The binder covered a mostly helical surface of a stress responsive A/B barrel domain protein from Planctomycetota, with small contributions from loops and a strand. Exposed aliphatic and aromatic side chains lay among amides and charged groups of both signs. The binder was an antibody Fv, and its residues are identified here as heavy or light, numbered sequentially along each chain. All structures were modelled, and each effect on binding was judged by computation rather than by experiment.

Target sequence: MPLHHNVFFSLKDDSPEKIESLLGAIDKYLTHHDGVLHCSGGKLVSDLARPVNDHDFQVGLNVIFETREQHDVYQTAERHLQFINEQKENWDKVRVFDYQS

Starting design: VH: QVQLVESGGGVVRPGRSLRLSCAASGFTFSDHMFNWVRQAPGKGLEWVAYISSDGEFQYYRDSVKGRFTISRDDSKNTLYLQMNSLRTEDTAVYYCARGAQNTPEGPASPGALDVWGLGTTVTVSS VL: DIVMTQSPLSLSVTPGEPASISCRSSQSLNEGFDPDFLDWYLQKPGHSPQLLIYLASKRFSGVPDRFSGSGSGTEYTLKISRVEAEDVGVYYCMQGPNFKLTFGQGTKLEIK

This is the structural model for those sequences.
Amino acid sequence: MPLHHNVFFSLKDDSPEKIESLLGAIDKYLTHHDGVLHCSGGKLVSDLARPVNDHDFQVGLNVIFETREQHDVYQTAERHLQFINEQKENWDKVRVFDYQS
Amino acid sequence: QVQLVESGGGVVRPGRSLRLSCAASGFTFSDHMFNWVRQAPGKGLEWVAYISSDGEFQYYRDSVKGRFTISRDDSKNTLYLQMNSLRTEDTAVYYCARGAQNTPEGPASPGALDVWGLGTTVTVSS
Amino acid sequence: DIVMTQSPLSLSVTPGEPASISCRSSQSLNEGFDPDFLDWYLQKPGHSPQLLIYLASKRFSGVPDRFSGSGSGTEYTLKISRVEAEDVGVYYCMQGPNFKLTFGQGTKLEIK
């Protein structure tokens, strides 16, 4: 069953340079793992502003895995660990929403 | 047989340089992270340096930063430690250590040093 | 830098009896983004270190099941359910979540 891994980053420094750094790191470190059906990062679309739209983040990450096991391997893959080490000092809040389809 | 063999140790005066080598065999060298770990006579283990599997990242303990350089040559299955401006406190047995690779039972880790060499001795004395 | 403090620094154990070694870190090793990158190593007299436990609780291949690891955050424990003569040596914990690895000072285990 595919596992949908969704992560929303709020940044301590949310300057355009830092947002692009996080987006670049997502592309560099996270896009080429076994069992990943989809991986993308993107900016908050701030003009979509209905009351139900949550704006408490700057960058969204979506990863879809073929299986739960492939997700578990990804979490500890060397490149995923390098991604965290490079970027985590600028993370204020990280919210994760996982579901299966 | 999975093996790591260190060489290049010796006795030198302070301020001199040495280059340590670690020859690897029995596994795919390019799949692994590596570390140098040292142990002074009668003392505990002390991490020295790390290199990523693709060689893009290197990290050093603060006391050797700027003096030591870790490198790898994947075509020769060899890890190196260039040690410049040696000090008496650098006297130790130097081990190279392989980081475990990502497997179904065990993930990749900066540590998880699953294979160690026998060590090579560096003595820095005036 | 993270400081790893082991306790006790030495222990003397009767064969067949349990042993417990603790390791305390100066900062939490799992800030919600990382697994518990905490390893245990044994260095037998005259030998290179060998990996026993990784990720705080996972036993490395070939390590007897009398060895177990537990803990999270700042406190970690290695337990040996029944100490054998071959278990003599110095035990080290090591943290790794920031790629700057840090060993504890070691715990010498002796047979009484």

In the starting complex, CDR-H2 supplied most of the polar contacts. Heavy Ser53 hydrogen-bonded to target Glu78, heavy Tyr50 and Tyr59 to target Gln82, and heavy Asp54 and Glu56 formed salt bridges with target Arg79 and Lys28, respectively. CDR-H3 reached target Val73, Thr76 and Leu81. Light Phe37 and Phe99 also lay against that leucine, while light Phe33 rested on target Trp91 and Val94.

Round 1 introduced heavy S53Y in CDR-H2, and the variant was predicted to bind worse than the start. The serine had held target Glu78 through both its backbone and its hydroxyl. The tyrosine could not be placed reliably, so its contacts remained uncertain, but a large ring was probably ill suited to a site where a short side chain had brought the backbone close to a carboxylate. The starting design remained the current lead.

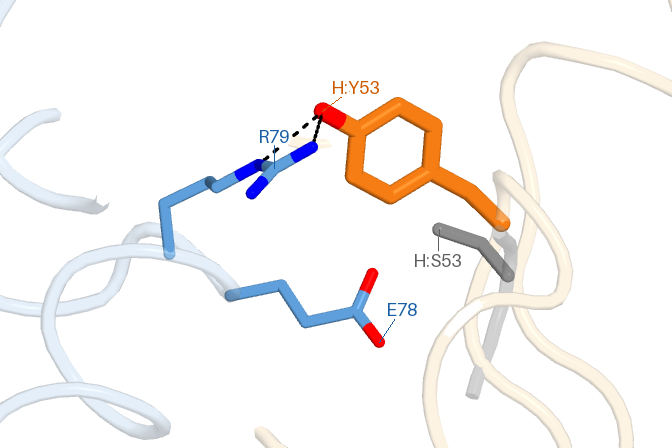
Heavy S53Y is shown with target Glu78 and Arg79, with the old side chain in gray, the new one in orange and target residues in blue. Each close-up shows one of several predicted models, with close polar atoms joined by dashes; only those that persist from model to model count as bonds in the text.

In round 2, heavy G111L in CDR-H3 was computed to be favorable. The glycine had made no consistent contact with the target, whereas the leucine settled against target Leu81. Nearby, heavy Pro110 gained contacts with target Thr76 and Glu78, although heavy Pro107 left that threonine and light Asp34 lost its salt bridge to target Lys88. Covering more of an exposed hydrophobic side chain plausibly outweighed those losses, and the variant became the current lead.

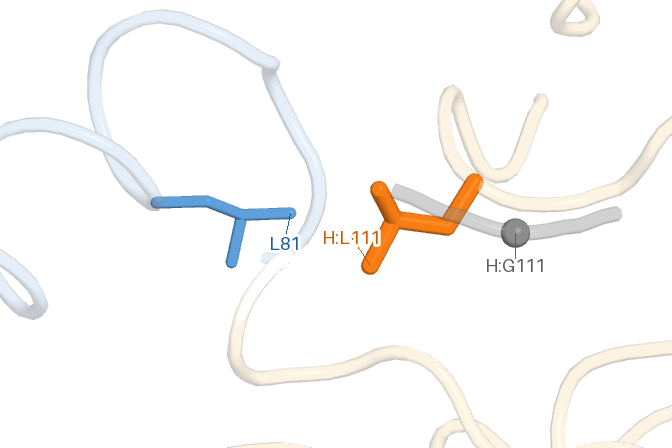
Heavy G111L is shown beside target Leu81.

Round 3, light F99Q in CDR-L3, gave a poorer predicted binder. The phenylalanine had lain across target Leu81, Gln82 and Asn85, but the glutamine only grazed these residues and target Glu78. The salt bridge from light Asp34 to target Lys88 returned without rescuing the variant. A polar amide seemed a weak substitute for a nonpolar surface against this helix, and the phenylalanine was kept.

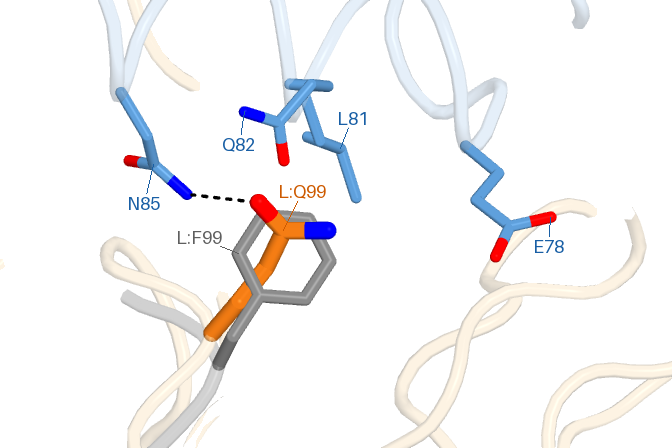
Light F99Q is shown with target Glu78, Leu81, Gln82 and Asn85.

Heavy F57T, in round 4, was predicted to be harmful. The CDR-H2 phenylalanine had spanned target Tyr29 and Gln82, while the shorter threonine made only glancing contact with the glutamine. The adjacent salt bridge between heavy Glu56 and target Lys28 also disappeared. Threonine apparently lacked the reach and flat face of the ring, and the mutation was dropped.

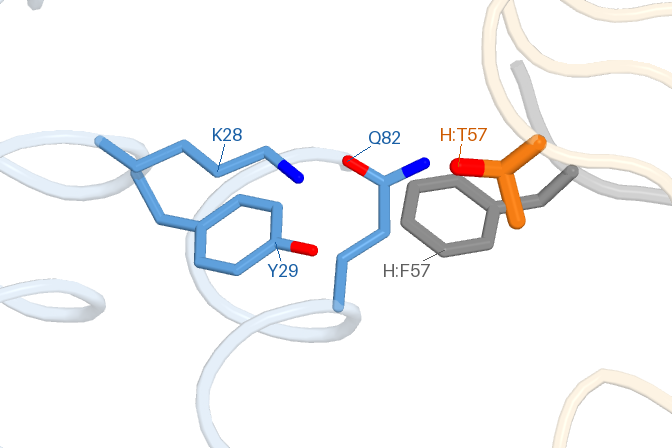
Heavy F57T appears with target Lys28, Tyr29 and Gln82.

Round 5 tested light F99L, which was predicted to be harmless. Unlike glutamine, leucine preserved the packing against target Leu81, Gln82 and Asn85, and elsewhere heavy Pro107 came to rest on target Asp72. Together, the two substitutions suggested that this position depended on hydrophobic bulk more than on aromaticity. With no advantage computed, the current lead stood.

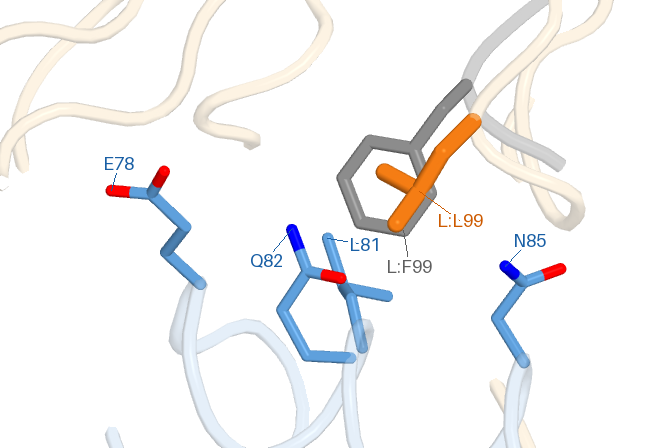
Light F99L appears with target Glu78, Leu81, Gln82 and Asn85.

The charge reversal of round 6, heavy D54K in CDR-H2, left predicted binding about the same. The aspartate's salt bridge with target Arg79 was lost, and the lysine found no lasting partner. Heavy Glu56 also parted from target Lys28 and heavy Pro110 from target Glu78, while heavy Pro107 met target Asp72. The salt bridges thus seemed to contribute little, as is common where water competes for charged groups. The mutation was not carried forward.

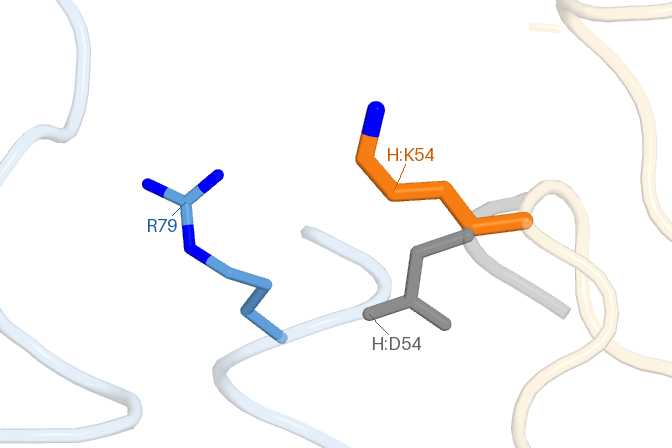
Heavy D54K is drawn alongside target Arg79.

Round 7 combined mutations in CDR-H2 and CDR-L2, heavy Y59W/light L55D, and the pair was computed to be unfavorable. Heavy Tyr59 had hydrogen-bonded to target Gln82, but the tryptophan merely brushed target Gln82 and Asn85. Light Leu55 had leaned on target Thr76, a contact the aspartate did not maintain. The salt bridge from heavy Glu56 to target Lys28 was lost as well. This comparison alone could not divide the blame, and neither mutation was retained.

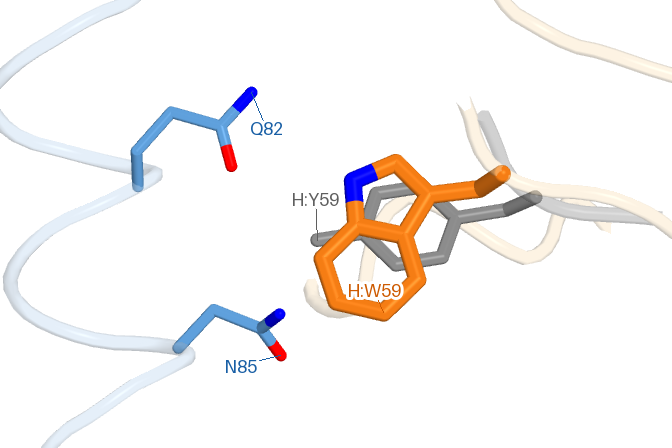
Heavy Y59W is shown with target Gln82 and Asn85.

With light F33I in round 8, the design was about as likely to bind, by the model, as the current lead. In the lead, this CDR-L1 phenylalanine touched target Ile84, Lys88 and Trp91, and isoleucine kept all but the lysine. Light Asp34 regained its salt bridge to that lysine, while light Phe37 drew away from target Thr76. A branched aliphatic group appeared adequate for this hydrophobic patch, but the lead was unchanged.

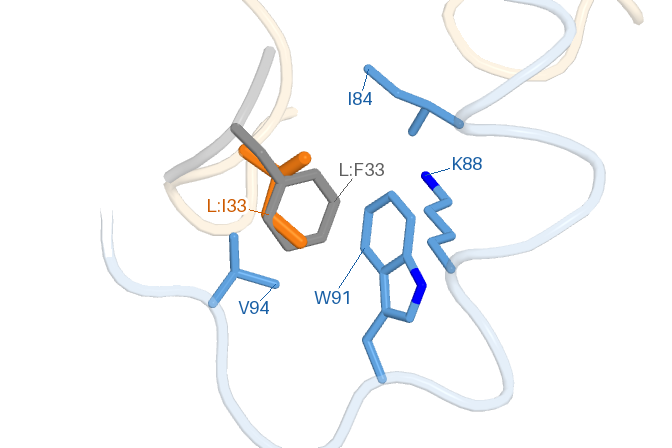
Light F33I is drawn with target Ile84, Lys88, Trp91 and Val94.

Round 9 placed light F33M at the same site and was computed to be neutral. The methionine lay against target Trp91 and Val94, giving up the phenylalanine's contacts with target Ile84 and Lys88. Contact with the tryptophan was the common feature, which suggested that nonpolar side chains could sit on the patch in more than one way. Phenylalanine again stayed.

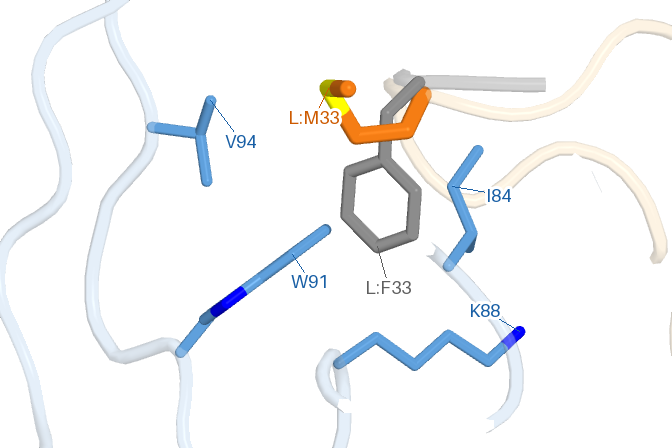
Light F33M is seen with target Ile84, Lys88, Trp91 and Val94.

In round 10, light L55N in CDR-L2 was predicted to be harmless. The leucine's contact with target Thr76 vanished, and the asparagine established nothing steady in its place. That piece of packing therefore seemed dispensable, at least when the replacement was uncharged. The current lead kept its leucine.

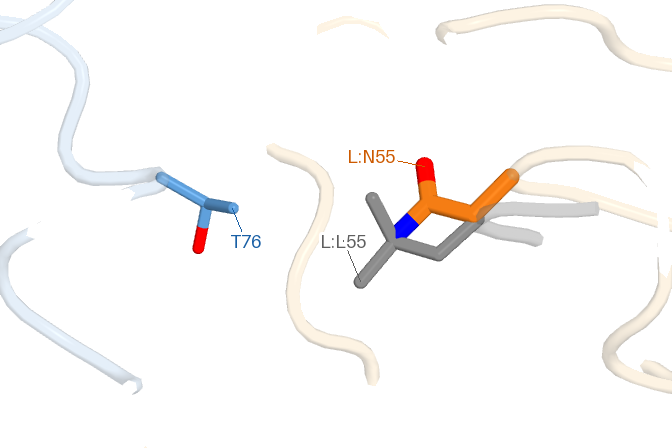
Light L55N is shown near target Thr76.

Round 11, light D34T in CDR-L1, produced a better predicted binder. In the lead, the aspartate had only skimmed target Leu81, Ile84 and Lys88, and the threonine was similarly loose against target Gln75, Leu81 and Ile84. The contacts did not explain the gain. One possibility was that a carboxylate without a firm salt bridge was costly to keep beside hydrophobic residues, and that a small neutral side chain relieved the cost. Light D34T joined heavy G111L in the current lead.

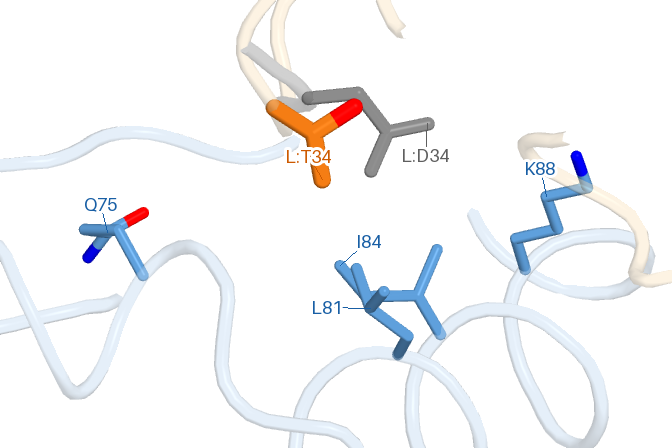
Light D34T appears with target Gln75, Leu81, Ile84 and Lys88.

Heavy F57H/light T34V, in round 12, made no appreciable difference to predicted binding. The histidine stayed against target Gln82 and hydrogen-bonded to target Tyr29, on which the phenylalanine had rested. The valine fitted against target Leu81 more closely than the threonine had. Each replacement roughly preserved the shape of its predecessor, which may explain the tolerance, although opposing effects could also have cancelled. The pair was not adopted.

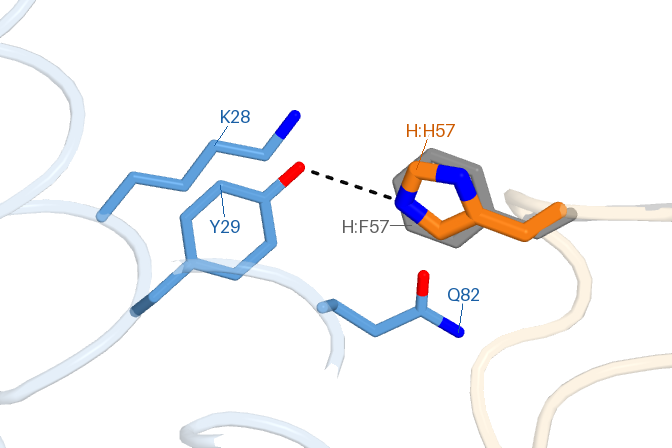
Heavy F57H is drawn with target Lys28, Tyr29 and Gln82.

The variant of round 13, light F33L, was predicted to bind about as well as the current lead. The phenylalanine now covered target Ile84, Trp91 and Val94, and leucine kept the latter two while exchanging the first for target Lys88. Heavy Asn102 gained a hydrogen bond to target Thr76, but heavy Pro110 lost contact with target Leu81, and light Glu31 lost a salt bridge to target Lys88. The result again suggested a patch permissive toward sizeable nonpolar groups, and the lead was left as it was.

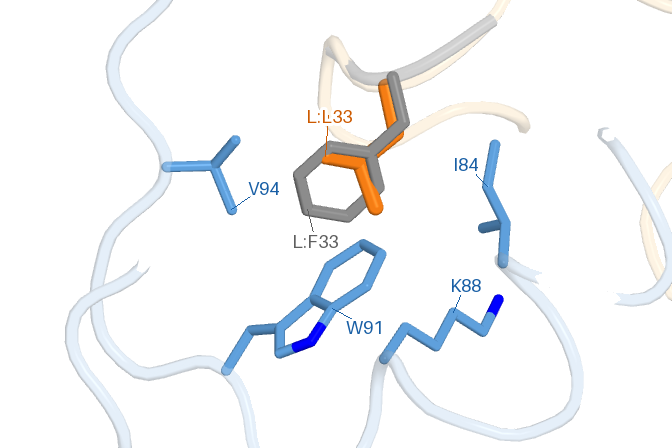
Light F33L is shown with target Ile84, Lys88, Trp91 and Val94.

Round 14 brought heavy P107Q in CDR-H3, a change computed to be neutral. The proline had rested on target Asp72. The glutamine kept that contact, hydrogen-bonded to the same residue's backbone and extended to target Thr76, which also gained a hydrogen bond from heavy Asn102. The added contacts may have been offset by the cost of ordering and desolvating a flexible polar side chain. Proline was retained.

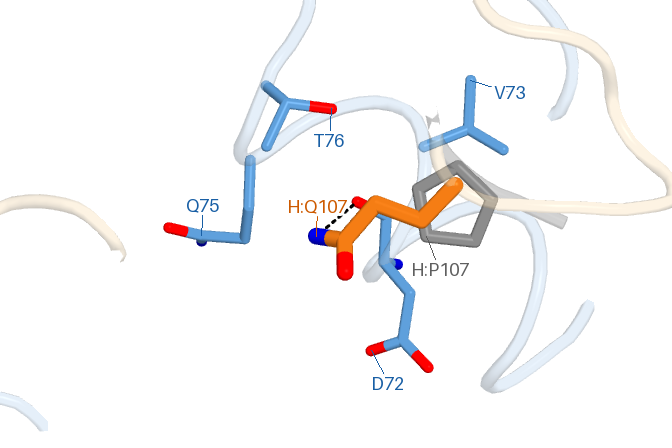
Heavy P107Q is seen with target Asp72, Val73, Gln75 and Thr76.

Heavy Y59W, tested alone in round 15, was predicted to be harmless and left the current lead in place. The tyrosine's hydrogen bond to target Gln82 gave way to a faint contact with target Asn85, and heavy Pro110 slipped off target Leu81. This tolerance pointed to light L55D as the likelier liability in round 7. Because asparagine had been accepted at that light chain position, the added charge was a more plausible cause than the lost packing, though the different backgrounds left some doubt.

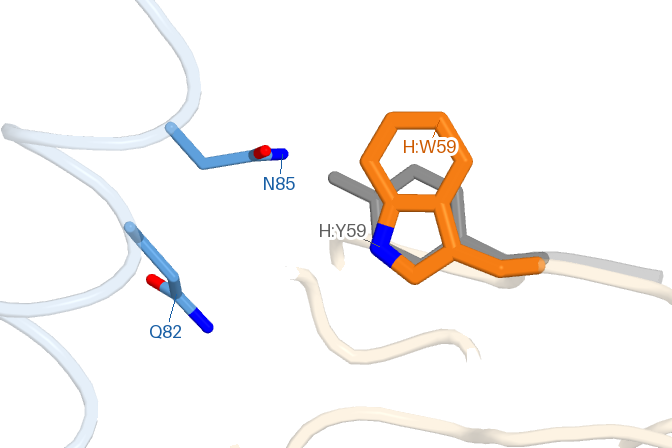
Heavy Y59W appears beside target Gln82 and Asn85.

Round 16 paired heavy S53T/light F37L, and the variant was more likely to bind, by the model, than the current lead. Threonine preserved both the backbone and side-chain hydrogen bonds to target Glu78. In CDR-L1, leucine kept the phenylalanine's contact with target Leu81 but released target Thr76, which gained a hydrogen bond from heavy Asn102. Light Phe33 added a contact with target Lys88, and heavy Met33 lost one with target Glu78. The branched threonine may have steadied its loop, or the smaller leucine may have eased the fit, but neither was tested alone. Both were carried forward.

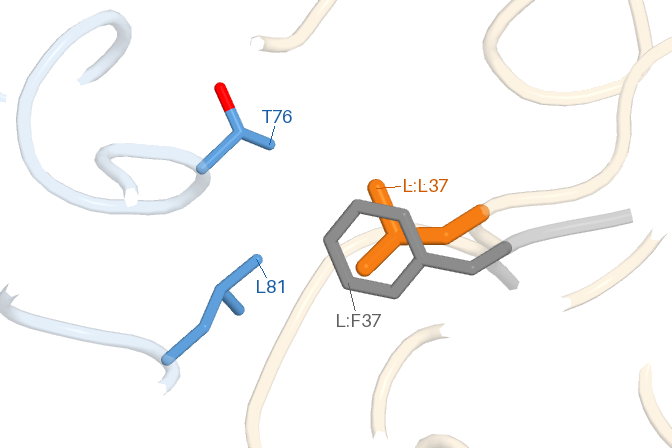
Light F37L is shown with target Thr76 and Leu81.

The best design of the series thus carried heavy S53T/G111L and light D34T/F37L. It was predicted to bind far better than the start, and its interface was modelled with moderate confidence.

Final design: VH: QVQLVESGGGVVRPGRSLRLSCAASGFTFSDHMFNWVRQAPGKGLEWVAYISTDGEFQYYRDSVKGRFTISRDDSKNTLYLQMNSLRTEDTAVYYCARGAQNTPEGPASPLALDVWGLGTTVTVSS VL: DIVMTQSPLSLSVTPGEPASISCRSSQSLNEGFTPDLLDWYLQKPGHSPQLLIYLASKRFSGVPDRFSGSGSGTEYTLKISRVEAEDVGVYYCMQGPNFKLTFGQGTKLEIK

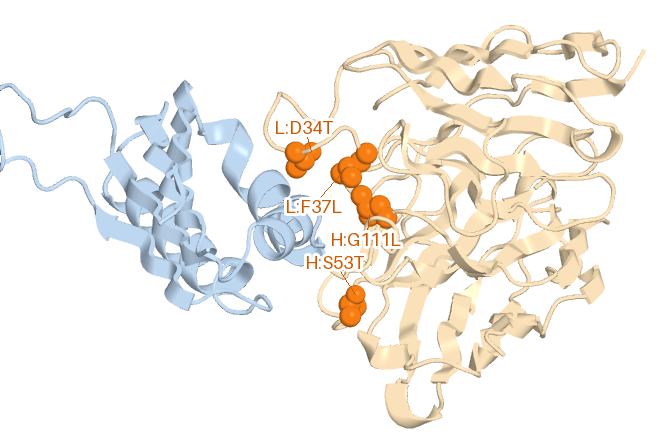
The whole final complex is shown with the target in pale blue, the binder in pale orange and the side chains that differ from the start as orange spheres.

Above all, the predictions favored a binder that surrounded target Leu81 with uncharged, largely nonpolar side chains. That meant leucine at heavy 111, a small neutral residue such as threonine at light 34, and phenylalanine or leucine at light 99. Leucine at light 37 completed the group, though it was favored only as part of a pair. Beside this cluster, the preferred designs held target Glu78 with a small hydroxyl residue at heavy 53 and spanned target Tyr29 and Gln82 with a ring at heavy 57. Against target Trp91, phenylalanine, isoleucine, methionine and leucine served about equally at light 33.

The salt bridge at heavy 54, the hydrogen bond at heavy 59 and the packing at light 55 each appeared expendable, and extra polar contact at heavy 107 brought no computed benefit. The predictions argued against a bulky ring at heavy 53, a short side chain at heavy 57, a polar amide at light 99, and a negative charge at light 34 or, less certainly, at light 55.